# Minibinder design review: a Ruegeria MarR regulator

The target is a MarR family winged helix-turn-helix transcriptional regulator from Ruegeria.

Target sequence: MTPTKEETDLWIALNLSHRRVHREMEHALASAGLPPLKWYDVLWAIEMAGAGGVRASKLKDWLLFEQSSLSRVLRSLIERGLVSESVCDVDKRAKTLKVTTEGAELRLKMWRIYGEQIHLHMKKVTDIESSGALLHALRSLLTQDEPIIRGSEK

Starting binder: MPLFLYLMSKKERLELLEKFFKSTYPELYEKLEDILEESESNEEAQEMLEEVAKEYDSEMAWLMSEYISLAWARASGDDDDD

A model of the two together, with the target as the first chain:
């Protein structure tokens, strides 16, 4: 089976629009001296786990990062005091990650730019009369009530 | 924007958001639970939420709205995806 022209056109538009918008968001953050969106994603996931923190293994289950990429981001966050790491007294190999006050402040600072970028790029789409149909169509690409398969090539 | 929430099921999202608000914003959590108890629909709950949400940034406001919507979907027995 081969894709139709319409399926191919949709695939191209989806990929290139995402890459362009994502690159522009990254440039806006970098211009303000802020870290990349991967740091935001990891920071937020740790913060959202709550005051008790989260194990690194659980964090991997939530995020679709490659193992080495996640490890590099976590190391950077810990080195900069944005995430704290503590060792379980019973199992010294078990480590719990928590966001620090500085990490939460950085996430909020990044949101001011990231949120503005979402608005600037997405307003063009939502100004189109049929944007609700587009949103519905894009959501159909997500698996309903099932997690994305870990390690998928996409 | 915590995109990773949409990699998990509605049930898992609700549980995580509840844990987050309860542990990190306990006073806000009580207000959200009051809204759920006092409202008669998701639409009414969202209207009640508008005043509470003014005290927070737009990302938090969005998360509060999402929590309310998920809680109402569970109470209504609606098992549909996002």

All structures and outcomes here are computed predictions, and none has been checked by experiment.

## The surface around target W44 and M48

The binder mutant P2->S + L7->F + L16->Y is predicted to diminish binding sharply relative to the starting design, the first incumbent. Binder P2 lies against target W44 and M48, whereas serine only hydrogen-bonds to W44. F7 leaves target L64 and I148 for W62, and Y16 adds hydrogen bonds to the backbone of target A45 and A49. The pose shifts, which obscures each mutation's share.

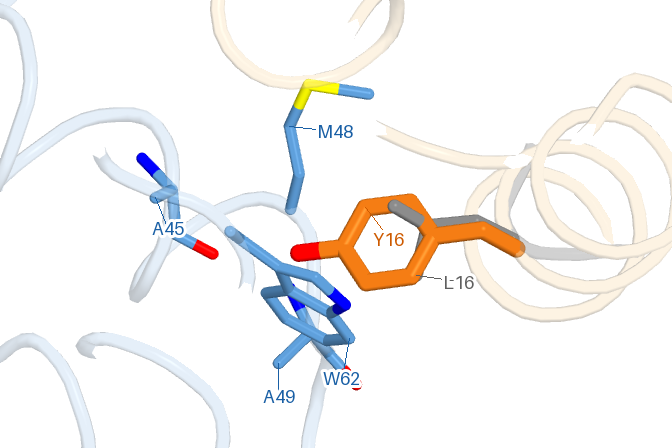
L16->Y beside target A45, M48, A49 and W62, with the old side chain gray, the new one orange and target residues blue. Each close-up shows one of several predicted models, with close polar atoms joined by dashes; the text counts only contacts that most of the models share.

M1->D + L17->F + E59->I also brings a steep predicted drop in binding. Aspartate barely reaches target W111 and Y114, where methionine rested, while F17 still meets target M48. In binder helix 5, isoleucine keeps nonpolar contact but forfeits E59's hydrogen bonds to target Y40 and W44 and its salt bridge with R107.

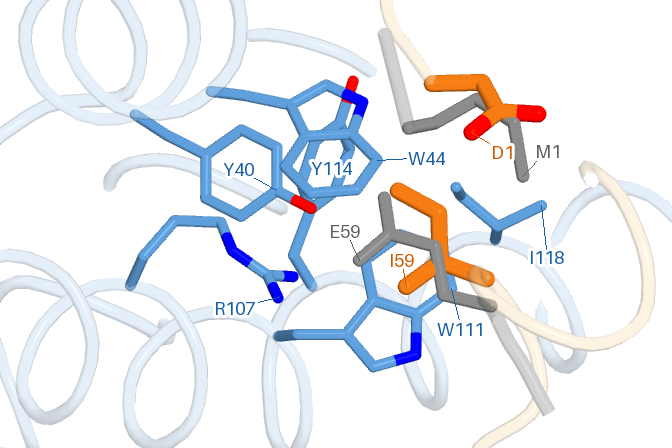
M1->D and E59->I with target Y40, W44, R107, W111 and Y114.

With F20->D + D81->S, predicted binding falls heavily. The F20 ring in binder helix 2 covers target W44, E47 and M48; aspartate retains only M48. Binder position 81 has no steady contact either way, so the lost ring is the likelier cause.

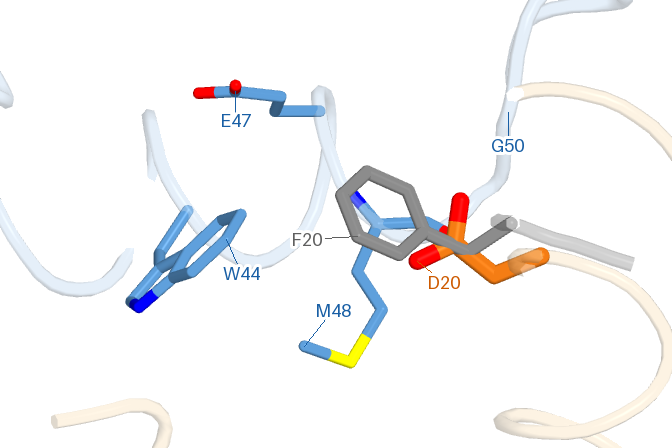
F20->D near target W44, E47 and M48.

L3->W + L16->V + F20->Y is predicted to boost binding and becomes the incumbent. Binder L3 hardly touches the target, but tryptophan hydrogen-bonds to target D41 and packs against D41 and L63. V16 preserves contact with target M48 and W62, and Y20 keeps the ring's contacts while hydrogen-bonding to target E47. Either added bond could help, though neither is isolated.

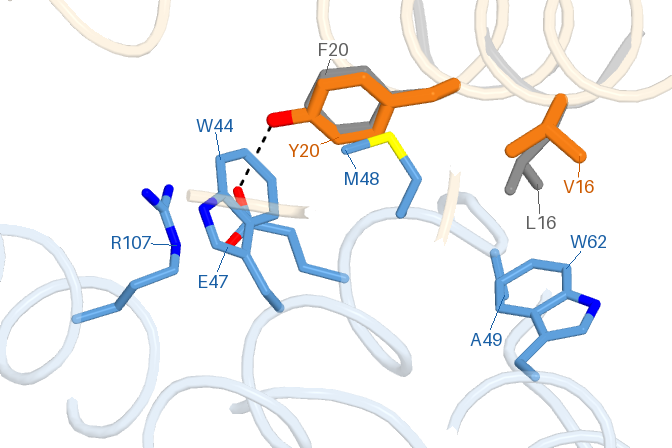
F20->Y and L16->V with target W44, E47, M48 and W62.

L17->A + Y20->A + Y25->T greatly diminishes predicted binding. A17 scarcely reaches target M48, A20 gives up target W44 and E47, and T25 loses a faint contact with E47. The smaller side chains probably leave this surface poorly covered.

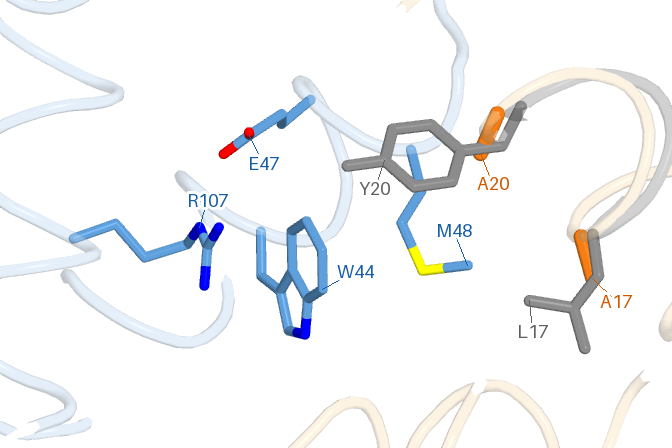
Y20->A and L17->A beside target W44, E47 and M48.

## Binder helices 1 and 5 and their neighboring loops

For L7->E + E59->I, the prediction is much weaker binding. E7 still touches target L64, but brings a charge to a nonpolar partner. I59 again lacks the polar links to target Y40, W44 and R107, and binder W3 loses its hydrogen bond to target D41.

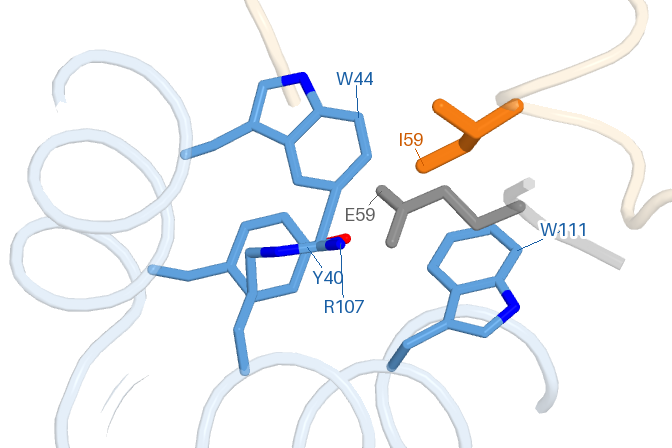
E59->I among target Y40, W44, R107 and W111.

A predicted boost in binding follows from S39->A + L63->V, and both mutations carry forward. Binder position 39 sits in a loop without steady target contact, and valine meets target W44 and M48 just as leucine does. The contacts do not explain the gain.

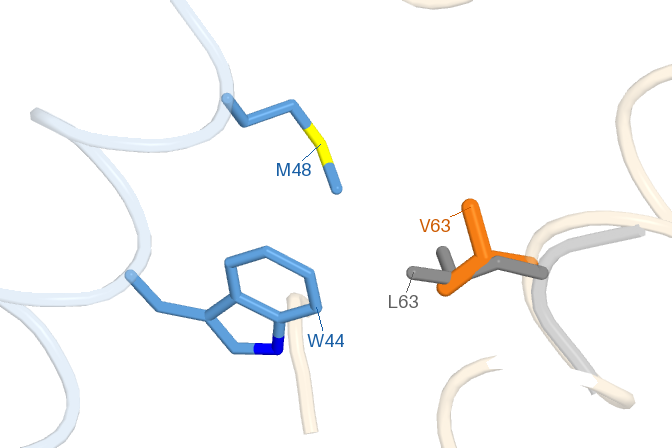
Binder L63->V against target W44 and M48.

F4->N + D57->G is predicted to diminish binding. In binder helix 1, F4 nestles among target W44, A45, M48, W62 and L63, a largely hydrophobic site that the small, polar asparagine only grazes. Glycine also removes binder D57's contact with target W111.

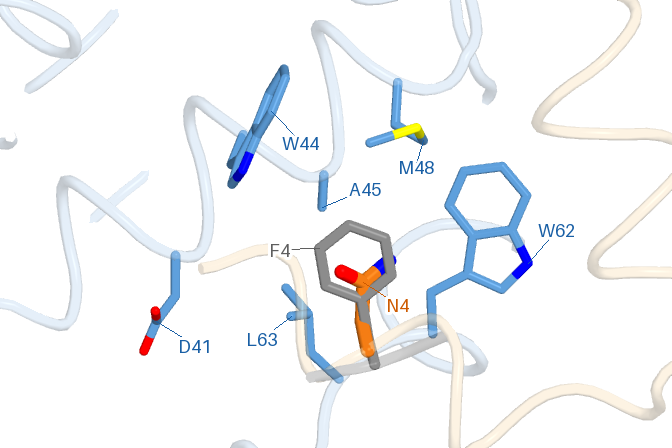
F4->N with target W44, A45, M48, W62 and L63.

Predicted binding drops steeply with P2->N + S23->G + S58->T. Asparagine barely meets target W44 and M48, which proline covers. G23 loses serine's hydrogen bond to the backbone of target A51, while T58 retains the one to target W111. The first two mutations are the likelier culprits.

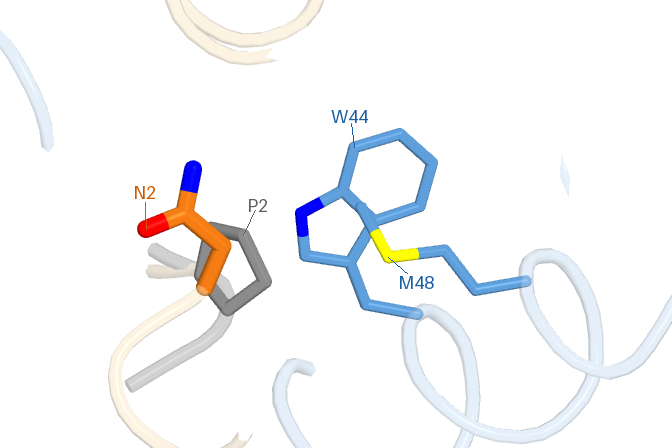
P2->N beside target W44 and M48.

V16->I + E59->L is expected to diminish binding substantially. I16 keeps target W62 but loses M48. Leucine packs against target W44 and W111, yet cannot replace glutamate's hydrogen bonds or pair with target R107, suggesting that nonpolar contact is insufficient here.

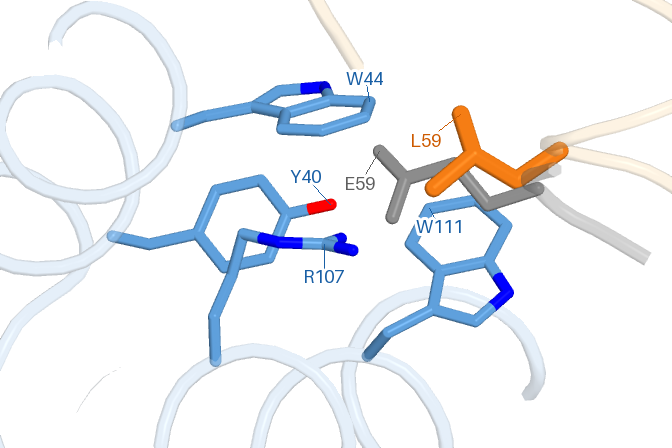
E59->L with target Y40, W44, R107 and W111.

The mutant F4->M + Y20->L + D57->L shows a large predicted loss of binding. M4 retains only target A45 and W62, L20 holds only target M48, and L57 stays against target W111. Positions 4 and 20 remain hydrophobic but both lose target W44, so the breadth of a ring may matter.

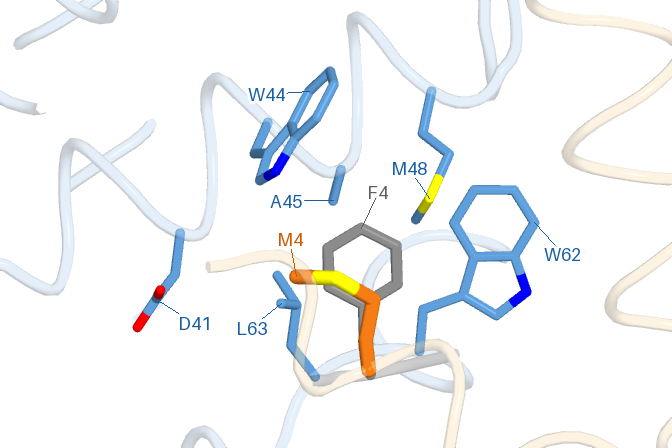
F4->M among target W44, A45, M48, W62 and L63.

F4->A + L5->V + D57->N likewise diminishes predicted binding severely. A4 has no steady contact, and N57 only brushes target L108 and W111. V5 moves from target M48 to D41 and forms a backbone hydrogen bond with target L64, apparently poor compensation for the missing ring.

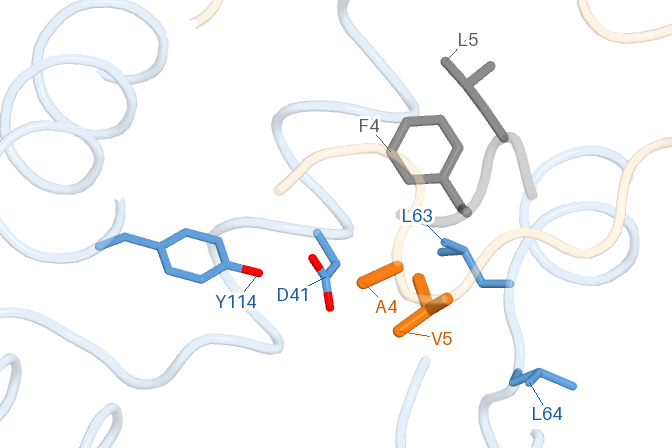
F4->A and L5->V near target D41, L63 and L64, with the old binder laid onto the new pose.

Under M1->K + P2->W, binding is predicted to fall sharply. In the incumbent, M1 rests on target W111 and I118, and P2 on target W44 and M48. Added charge and bulk may suit these nonpolar spots badly, but the mutant's placement is too uncertain to assign new contacts.

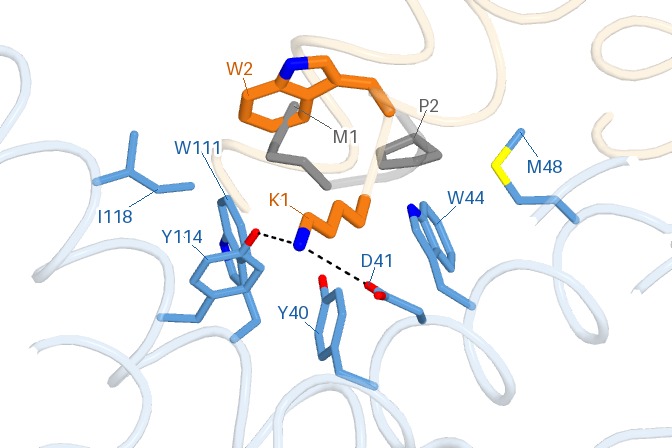
M1->K and P2->W with target W44, M48, W111 and I118.

E59->L + W62->F + S65->E is predicted to diminish binding greatly. L59 touches target Y40, W44, W111 and Y114, but again lacks glutamate's polar bonds. Binder F62 just grazes target R139, and binder position 65 remains without steady contact. A new salt bridge from binder E12 to target K58 does not appear to offset the losses.

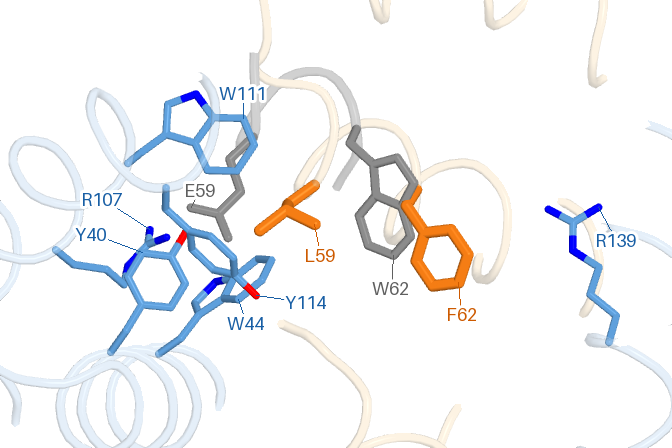
Binder E59->L and W62->F with target Y40, W44, R107, W111, Y114 and R139.

L17->M + S58->E + E59->Q lowers predicted binding. M17 barely reaches target M48, while E58 keeps the hydrogen bond to target W111. Glutamine hydrogen-bonds to target Y40, W44 and R107 but forms no salt bridge. The decline is milder than in mutants with isoleucine or leucine here, consistent with both hydrogen bonding and charge contributing, though the accompanying mutations differ.

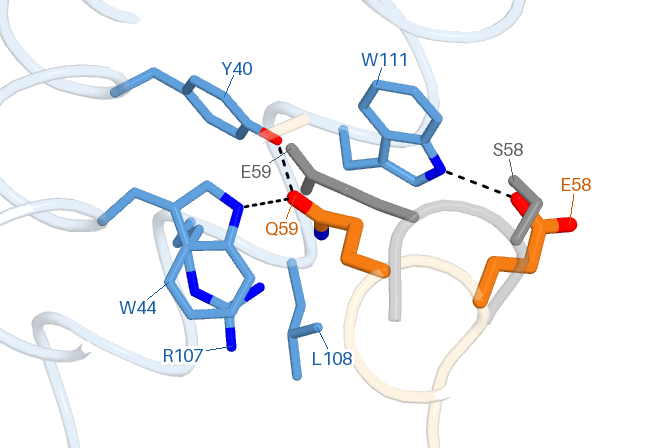
E59->Q and S58->E near target Y40, W44, R107 and W111.

## The edges at target L64 and E47

A large predicted decline in binding accompanies L7->R + Y20->V + Y25->F. R7 stays on target L64 and adds hydrogen bonds to the backbone of target D61 and W62, while F25, like tyrosine, hardly touches target E47. V20 meets target M48 and G50 but abandons W44 and E47, again pointing to the value of a ring.

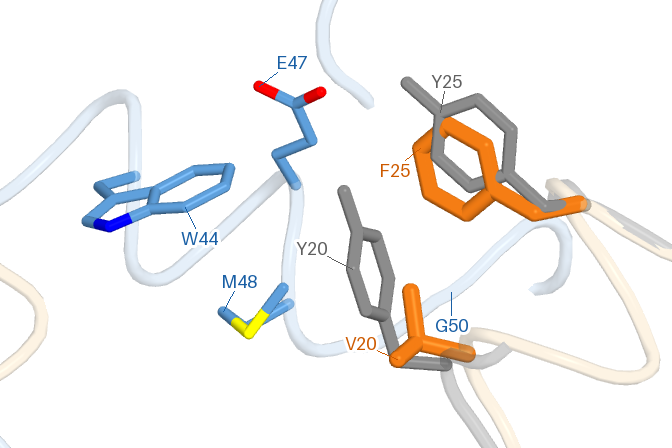
Y20->V and Y25->F with target W44, E47, M48 and G50.

F4->T + L5->Q is modelled to diminish binding sharply. T4 makes no steady contact, and Q5 leaves target M48 for D41 and F65, with a backbone hydrogen bond to target L64. The pose shifts and binder W3 loses target D41 and L63, suggesting that the original pair helps seat helix 1.

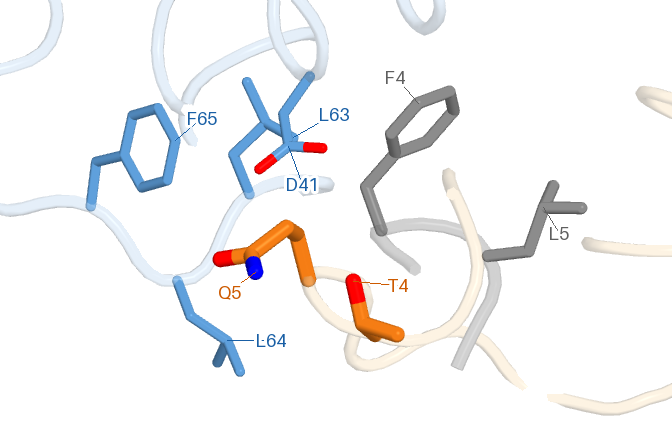
F4->T and L5->Q near target D41, L63, L64 and F65, with the old binder laid onto the new pose.

L7->V + T24->L + Y25->R is predicted to boost binding and replaces the incumbent. Valine maintains contact with target L64. Whereas T24 only skims target G50 and A51, leucine packs against both and against E47, a plausible source of the gain. R25 sits near the like charge of target R107, and the hydrogen bonds from binder Y20 to target E47 and binder S58 to target W111 disappear, so not every mutation need be helpful.

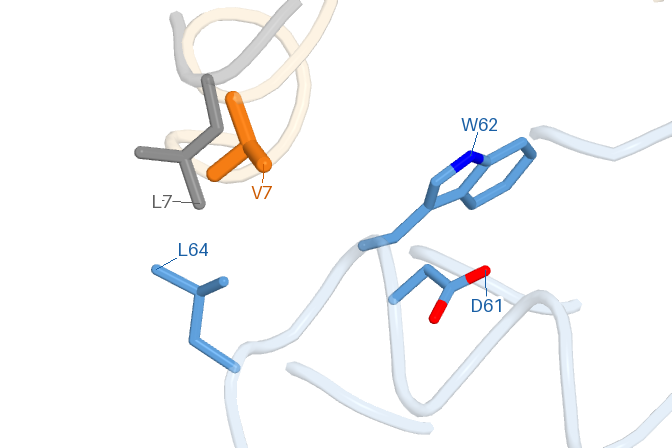
L7->V beside target D61, W62 and L64.

## The complete interface

The best design carries L3->W + L7->V + L16->V + F20->Y + T24->L + Y25->R + S39->A + L63->V. Its modelled interface is confident, and it is predicted to bind far better than the starting design.

Final binder: MPWFLYVMSKKERLEVLEKYFKSLRPELYEKLEDILEEAESNEEAQEMLEEVAKEYDSEMAWVMSEYISLAWARASGDDDDD

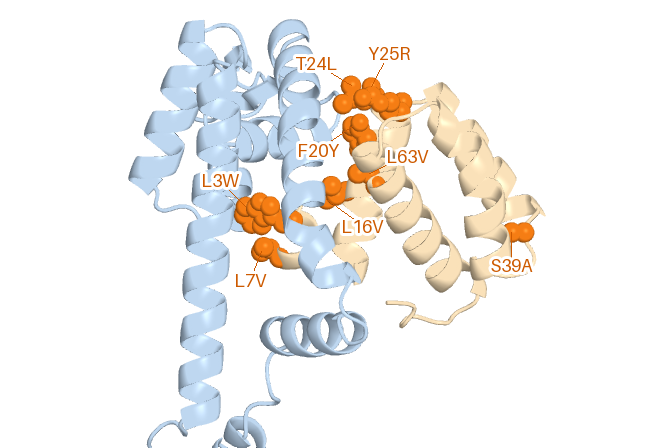
The final complex, with the target pale blue, the binder pale orange and side chains that differ from the start as orange spheres.

The predictions favor broad nonpolar coverage of target W44, M48 and W62, with a polar anchor at target Y40, W44 and R107. On the binder, that means phenylalanine at 4, an aromatic ring at 20, proline at 2 and glutamate at 59. Every mutant that gives up one of these is predicted to bind more weakly, although none changes that position alone.

Around this core, the favored binder has aliphatic side chains at 5, 7, 16, 17 and 63, tryptophan at 3 against target D41, and leucine at 24 over target G50 and A51. The predictions argue against small or aliphatic replacements for the rings at 4 and 20, nonpolar residues at 59, and trading hydrophobic packing for extra hydrogen bonds.